The binder covers a largely helical surface of a hydrolase from Bacillales, where nonpolar side chains lie among polar and charged groups and neighboring loops. It is a helical minibinder of 84 residues.

Target sequence: MKKGIIFDKDGTLIQLDTVWYKIVDCVLNDIFQKFPNEKNRRDEYMQIIGMDNNNFESTSLLASQTNSFIAAAWFSILREKNIKKGEFIHDVCASFKKHSTSDDLVFTEVEGAQETLKYLKDHDYIIGIVTADDVDAAVHSLKMTNLYEYIDFLSAEDGINKPKPNSDCYHIFKDKFLLNDEEVLMVGDTLTDIRFARNSHIEVAGVLSGACSKEDLEGKADYIIDSVKDIQKIL

Starting binder: SSKLVEELKAGLESFIANQDGSPVSEASMQLLVNAPGFIISPIDDPDEFEESEEEAEKHRALLQSKTPKQLKKLAKMMLQILSN

Backbone model:
């Protein structure tokens, strides 16, 4: 029945919270080195950007905002008067860039993701990824989690193809692997993934490991599963 | 704070108070699209932040991908930032 499976990356195969939290933590350390009087306000800096208790929904929402927005939020509580807002935002964005491309980042797979992709590969499923990340970031995170070797098709932001929820990336996948729509399952953690599947006329499984709760997905996804490790229940 | 910022804060307060999970109106969506520009804009270099038409469209698309619950959370965060 199903022969091809397209996954979203973040929140579906790779955990959202651990990477984002570590990047933010590193950026705050750079800020506190420059402004030592702010060191006792770390919780305040976390709170103003909505990172309380490592909530996946809040983390995913902030990850969709620009680094400038996060920097501006922190500037709004910074007590230092001798730095201009533009300079502070520039310095914070540079810090984000440095830490987001560091080899020191620890990416963590969603529990059972590698085992699941190995199973699918061993059973001749064609495995695609469609992600909003740029190509270099997508490849880096997939290699760091040892998932890259299982991927037959990667569509990431390249400035050329229209991103999700547009179906362009699906049609490239479908045509490359000679698949019918009925043979393809989308698996993702966002409403964008559901719209992508609907625009592509394929079934979608929503996972609860990422950005959406069960209530967000109910009535919209064809299947709801706890995580990718449960994918065999619907294949 | 300018009169425009106070109008933005009032609009955010109204959106937060009235959002019950129903689909977000176009007026409310436009409010949410416009708010980051007021938050990010450097007072001492207003030309430093200029969002291209392409960047603005990507930002709108990202907001449109969010649930009403997620947008309510974002509105609360924006209001907090503007209130500091």

All structures and binding outcomes here come from computation, not experiment.

At the start, binder I39 and I40 in helix 2, and M78 and I81 in helix 4, gather around target F69. Binder K73 forms a salt bridge with target E57. Each round alters the template, meaning the best design so far.

## Round 1

What do T67M and Q70V do together? Predicted binding is far weaker. Binder loop residue T67 rests against target D216, while Q70 in helix 4 grazes target E57, L61 and A211. Nonpolar replacements may suit these acidic neighbors poorly, but the variant cannot be placed reliably. Both changes are dropped.

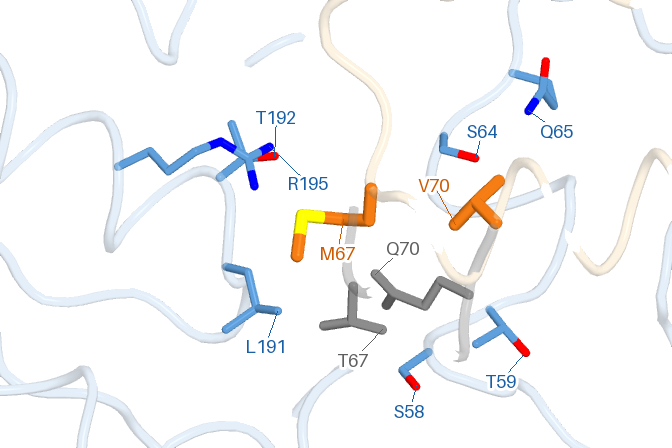
Q70V and T67M, with old side chains gray and new ones orange, beside target residues in blue, including S64, Q65 and R195. In every panel, a dashed line is a polar contact in that particular model; the discussion ignores those that don't recur across predictions.

## Round 2

How do the loop changes I43E and D44E fare? They are predicted to boost binding, and both enter the template. Neither original residue holds a steady target contact. Binder E44 now hydrogen-bonds to the backbone of target G86, perhaps through its longer reach, though the pair's effects are not separated.

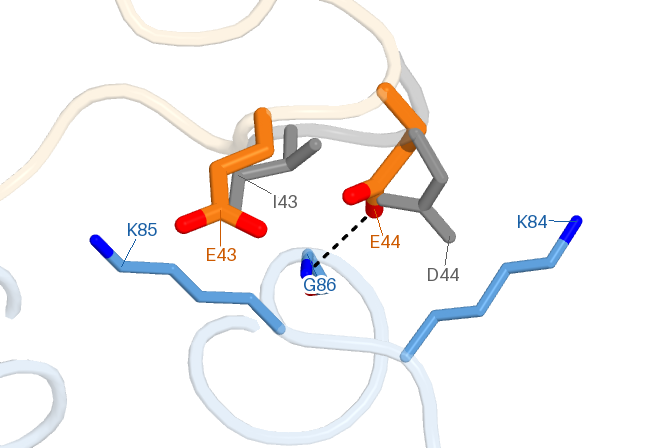
D44E and I43E beside target K84, K85 and G86.

## Round 3

What follows from A56V, T67D and M77I? Predicted binding is weaker, so the template stands. Binder D67 gives up contact with target D216 and sits near target E57, where like charges may repel. In helix 4, binder I77 keeps target I49 but loses G50, and binder I81 loses target I48. Binder position 56 remains unengaged.

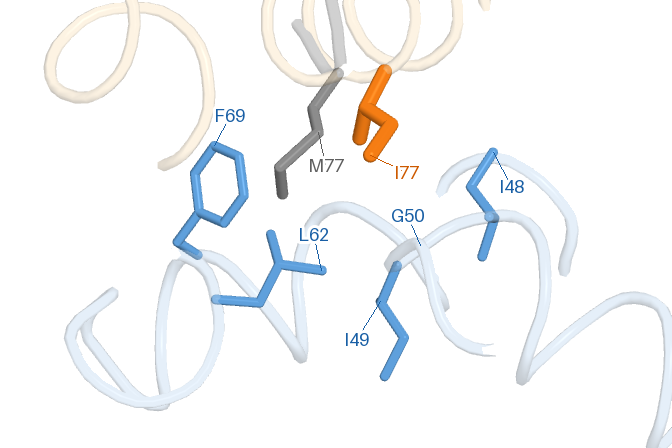
M77I beside target I48, I49, G50 and F69.

## Round 4

Does K66Y alone matter? Predicted binding is about the same, and the change is set aside. In this binder loop, tyrosine preserves lysine's contact with target S64 but loses its hydrogen bond to the backbone of target S60.

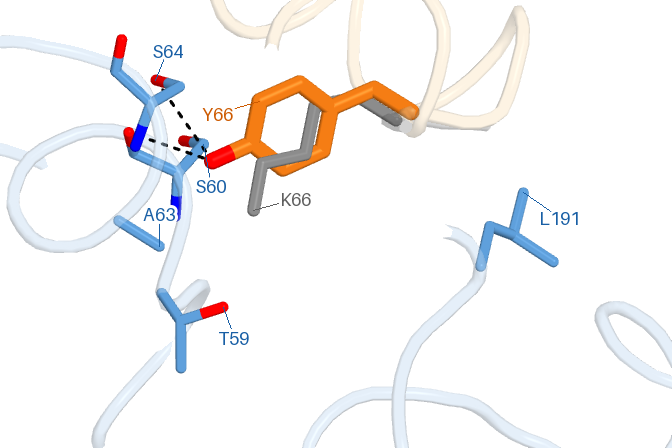
K66Y beside target S60, A63 and S64.

## Round 5

What if K66Y comes with F38L and L74I? Predicted binding is stronger, and all three are kept. Binder Y66 now lies against target L61 and hydrogen-bonds to its backbone and to target Q65. In helix 4, binder position 74 shifts from target Q65 to L61, a plausible nonpolar match, while binder L38 has no steady contact. Since K66Y alone is neutral, the gain appears to need at least one companion change.

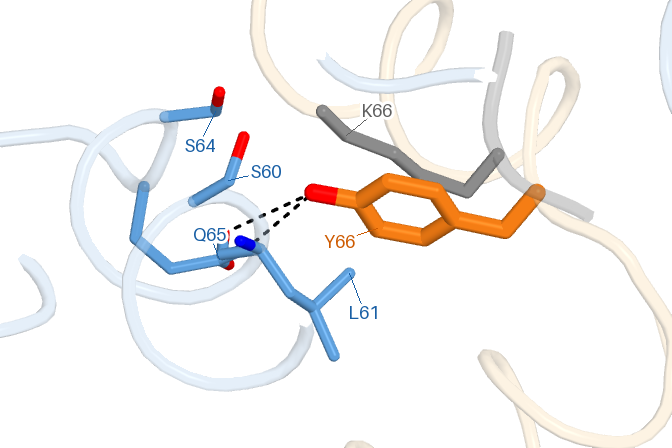
K66Y beside target S60, L61, S64 and Q65.

## Round 6

What is the effect of Q80E in helix 4? It is predicted to diminish binding and is discarded. Glutamine rests against target I48, whereas glutamate only grazes it, and binder I74 loses target L61. A charge may be less comfortable beside isoleucine, at least in this template.

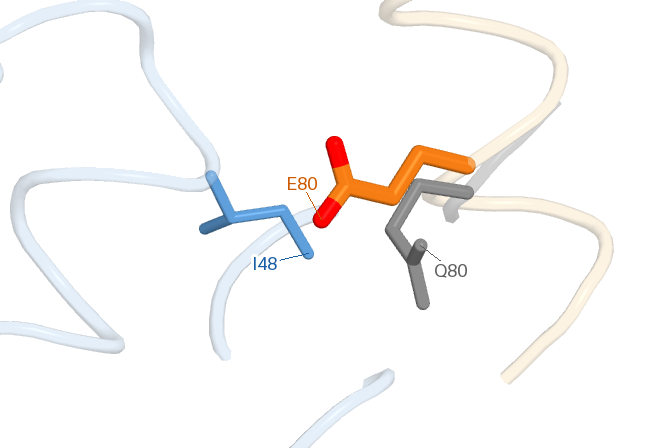
Q80E beside target I48.

## Round 7

How does the binder respond to I40M, I74F and I81Q? Predicted binding is much weaker, and none is kept. The three isoleucines together touch target I48, L61, S68, F69 and A73. Altered shapes and a polar glutamine may disrupt this mostly nonpolar fit, but the variant's placement is too uncertain to tell.

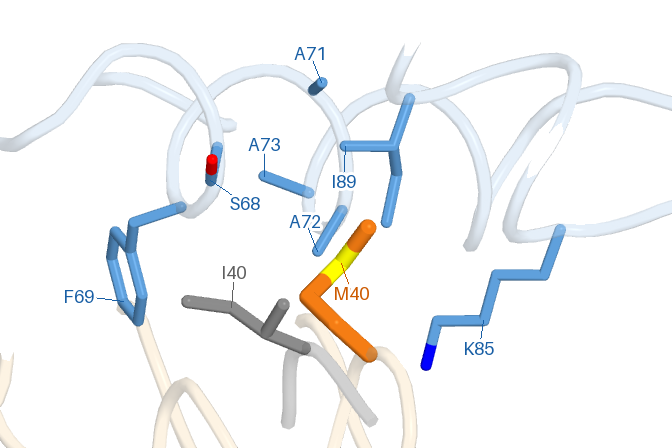
I40M, overlaid on the earlier design's pose, beside target S68, F69 and A72.

## Round 8

What comes of E54R with I81V? Predicted binding hardly moves, and the template stays. In helix 3, binder R54 removes a like-charge pairing with target E157 and D158 but loses a hydrogen bond to the backbone of target G159. The smaller binder V81 still reaches target I48, F69 and A73.

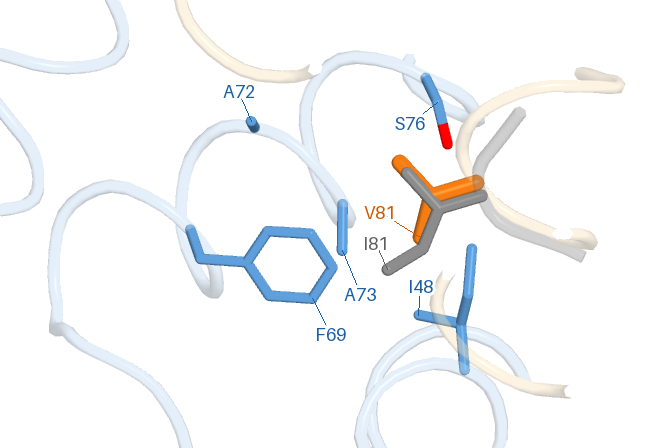
I81V beside target I48, F69 and A73.

## Round 9

What do the charge reversals E48R and E57R bring? They are predicted to diminish binding and are dropped. Binder loop residue 48 loses its hydrogen bond to the backbone of target G86, and binder R57 in helix 3 only brushes target E157 and P163. A new salt bridge from binder D47 to target K84 apparently does not compensate.

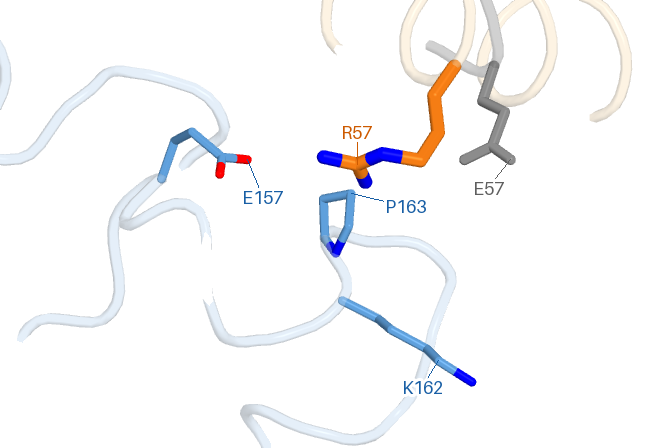
E57R beside target E157, K162 and P163.

## Round 10

And E57Q on its own? Predicted binding is weaker, leaving the template in place. Neither side chain steadily touches the target, so direct contacts do not explain this. The cost may be indirect, as binder F49 loses target I89 and binder H59 loses target Q65 and F69.

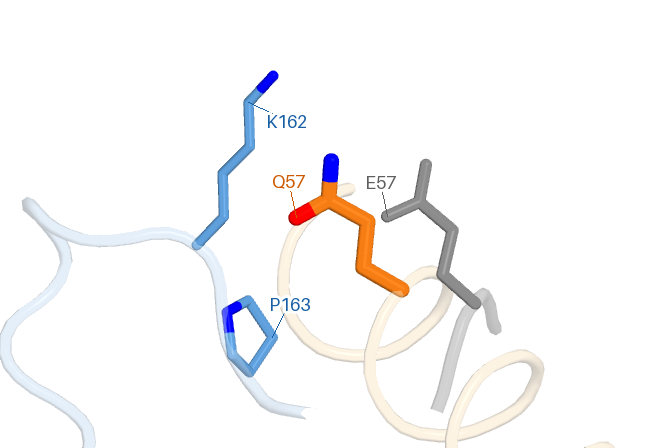
E57Q beside target K162 and P163.

## Round 11

What does P36Q do in helix 2? It is predicted to boost binding and joins the template. Proline only skims target F69, whereas glutamine's amide hydrogen-bonds to target Q65. The backbones of binder L38 and S41 also gain hydrogen bonds to target K85, suggesting that this segment settles more favorably.

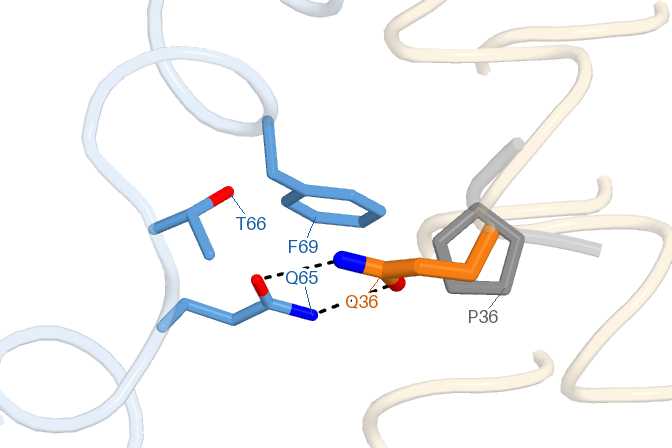
P36Q beside target Q65, T66 and F69.

## Round 12

How do S14N, I40V and Q80E combine? Predicted binding is essentially unchanged, and none is adopted. Binder V40 retains target S68 and F69, and binder position 14 stays unengaged. Binder E80 loses a hydrogen bond to target Q47 but this time holds on to I48, which may explain the contrast with round 6.

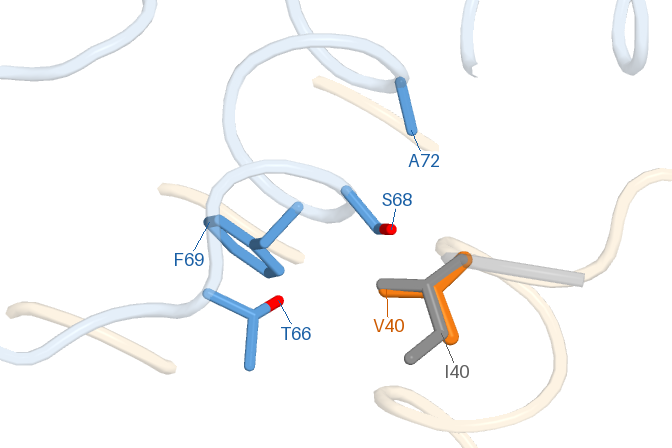
I40V beside target S68, F69 and A72.

## Round 13

What happens with P42N and K73V? Predicted binding stays about level, so the template remains. Binder V73 loses the salt bridge to target E57 but still touches L61, while binder loop residue N42 makes fuller contact with target G86. Either the bridge contributes little or the other change offsets its loss.

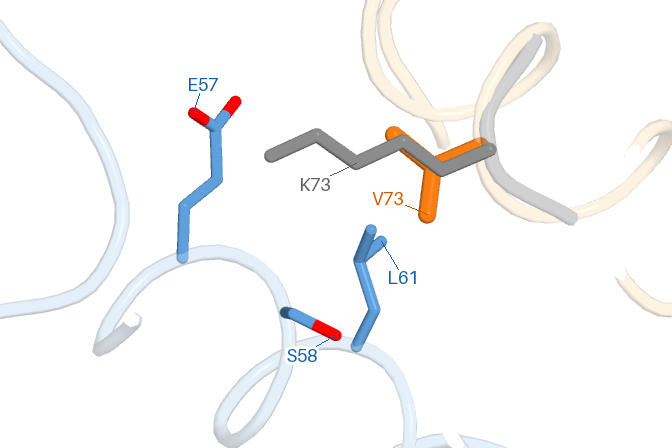
K73V beside target E57, S58 and L61.

## Round 14

Do S41E and Y66F shift the outcome? Predicted binding is much the same, and neither is kept. Binder position 41 bonds to target K85 through its backbone, which glutamate can also do. Binder F66 loses hydrogen bonds to target S64 and Q65, but its ring stays against target L61 and S64, suggesting the hydroxyl is dispensable.

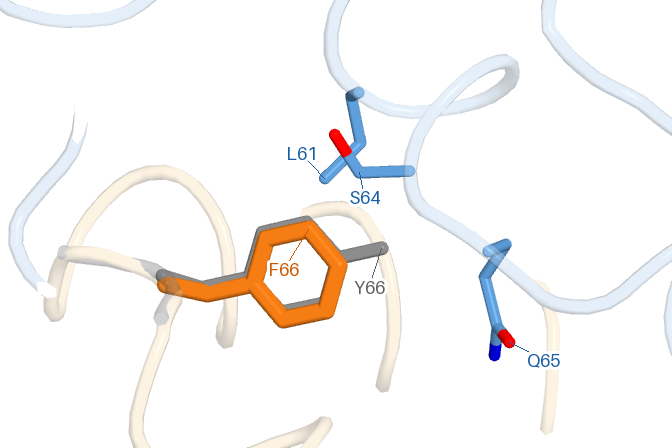
Y66F beside target L61, S64 and Q65.

## Round 15

Where do I40H, E44Q and I74T lead? Together they are predicted to diminish binding and are rejected. Binder H40 keeps target F69 but trades S68 for a hydrogen bond to T66. Binder Q44 lets go of target K84 and K85, and binder T74 only skims target L61. Reduced nonpolar contact and the lost charge beside two lysines could each contribute.

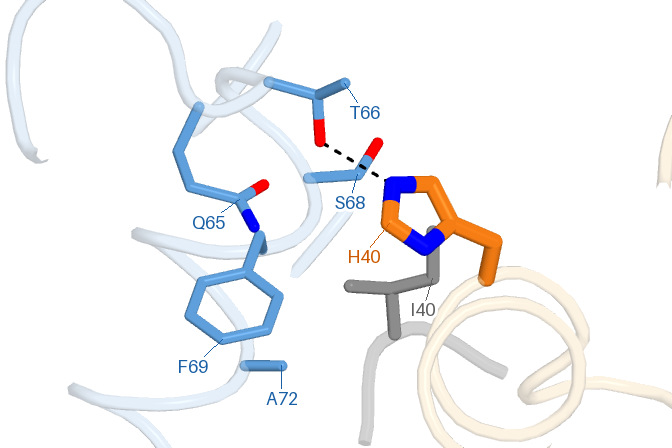
I40H beside target T66, S68 and F69.

## Round 16

What about E43I, E44D and Y66K, which restore starting residues? Predicted binding is about equal, and the template is retained. Binder D44 keeps glutamate's contacts with target K84 and K85, binder position 43 still only grazes K85, and binder K66 hydrogen-bonds to target S64. The earlier changes at these positions thus seem unnecessary as a set in this template.

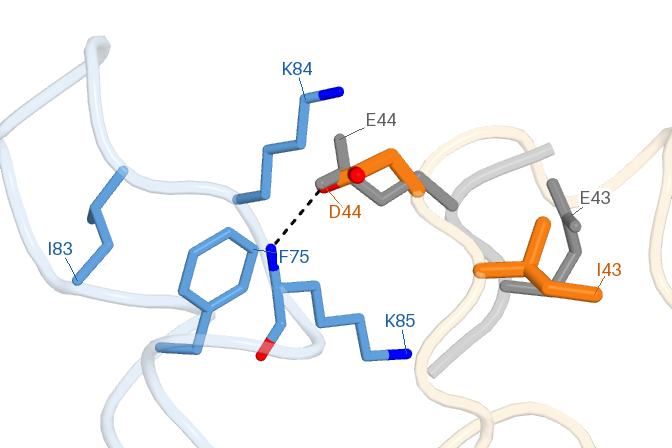
E44D and E43I beside target F75, I83, K84 and K85.

## The best design

The template from round 11 is best overall, with far stronger predicted binding than the start. It carries P36Q, F38L, I43E, D44E, K66Y and L74I.

Final binder: SSKLVEELKAGLESFIANQDGSPVSEASMQLLVNAQGLIISPEEDPDEFEESEEEAEKHRALLQSYTPKQLKKIAKMMLQILSN

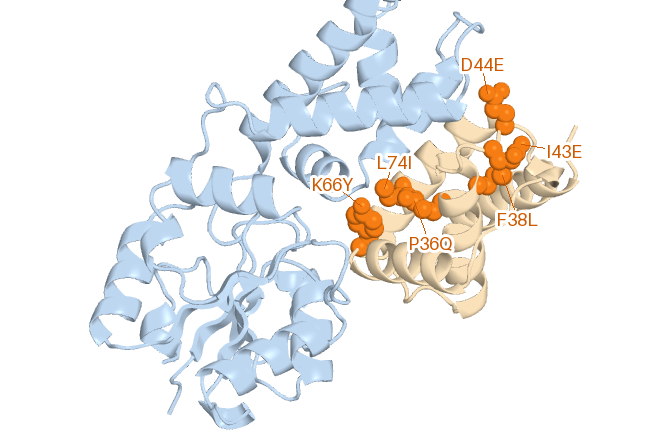
The final complex, with the target pale blue, the binder pale orange and side chains that differ from the start as orange spheres.

## What this target wants

The predictions favor a nonpolar center, with binder I39, I40, M77, M78 and I81 around target F69, and binder I74 against target L61. Branched aliphatic side chains suit binder positions 40, 74 and 81, and valine appears tolerated at 40 and 81.

Around that center, they favor glutamine at binder position 36 for target Q65, the only gain traced to a single change. An acidic residue at binder position 44 and nearby backbone groups appear to suit target K84 and K85. Binder position 66 accepts tyrosine, phenylalanine or lysine, while glutamine is the safer choice at 80.

The predictions argue against replacing binder E57. With less certainty, because the changes come in groups, they also disfavor replacing binder E48, T67 or Q70, and putting polar or bulkier side chains at binder positions 40, 74 and 81.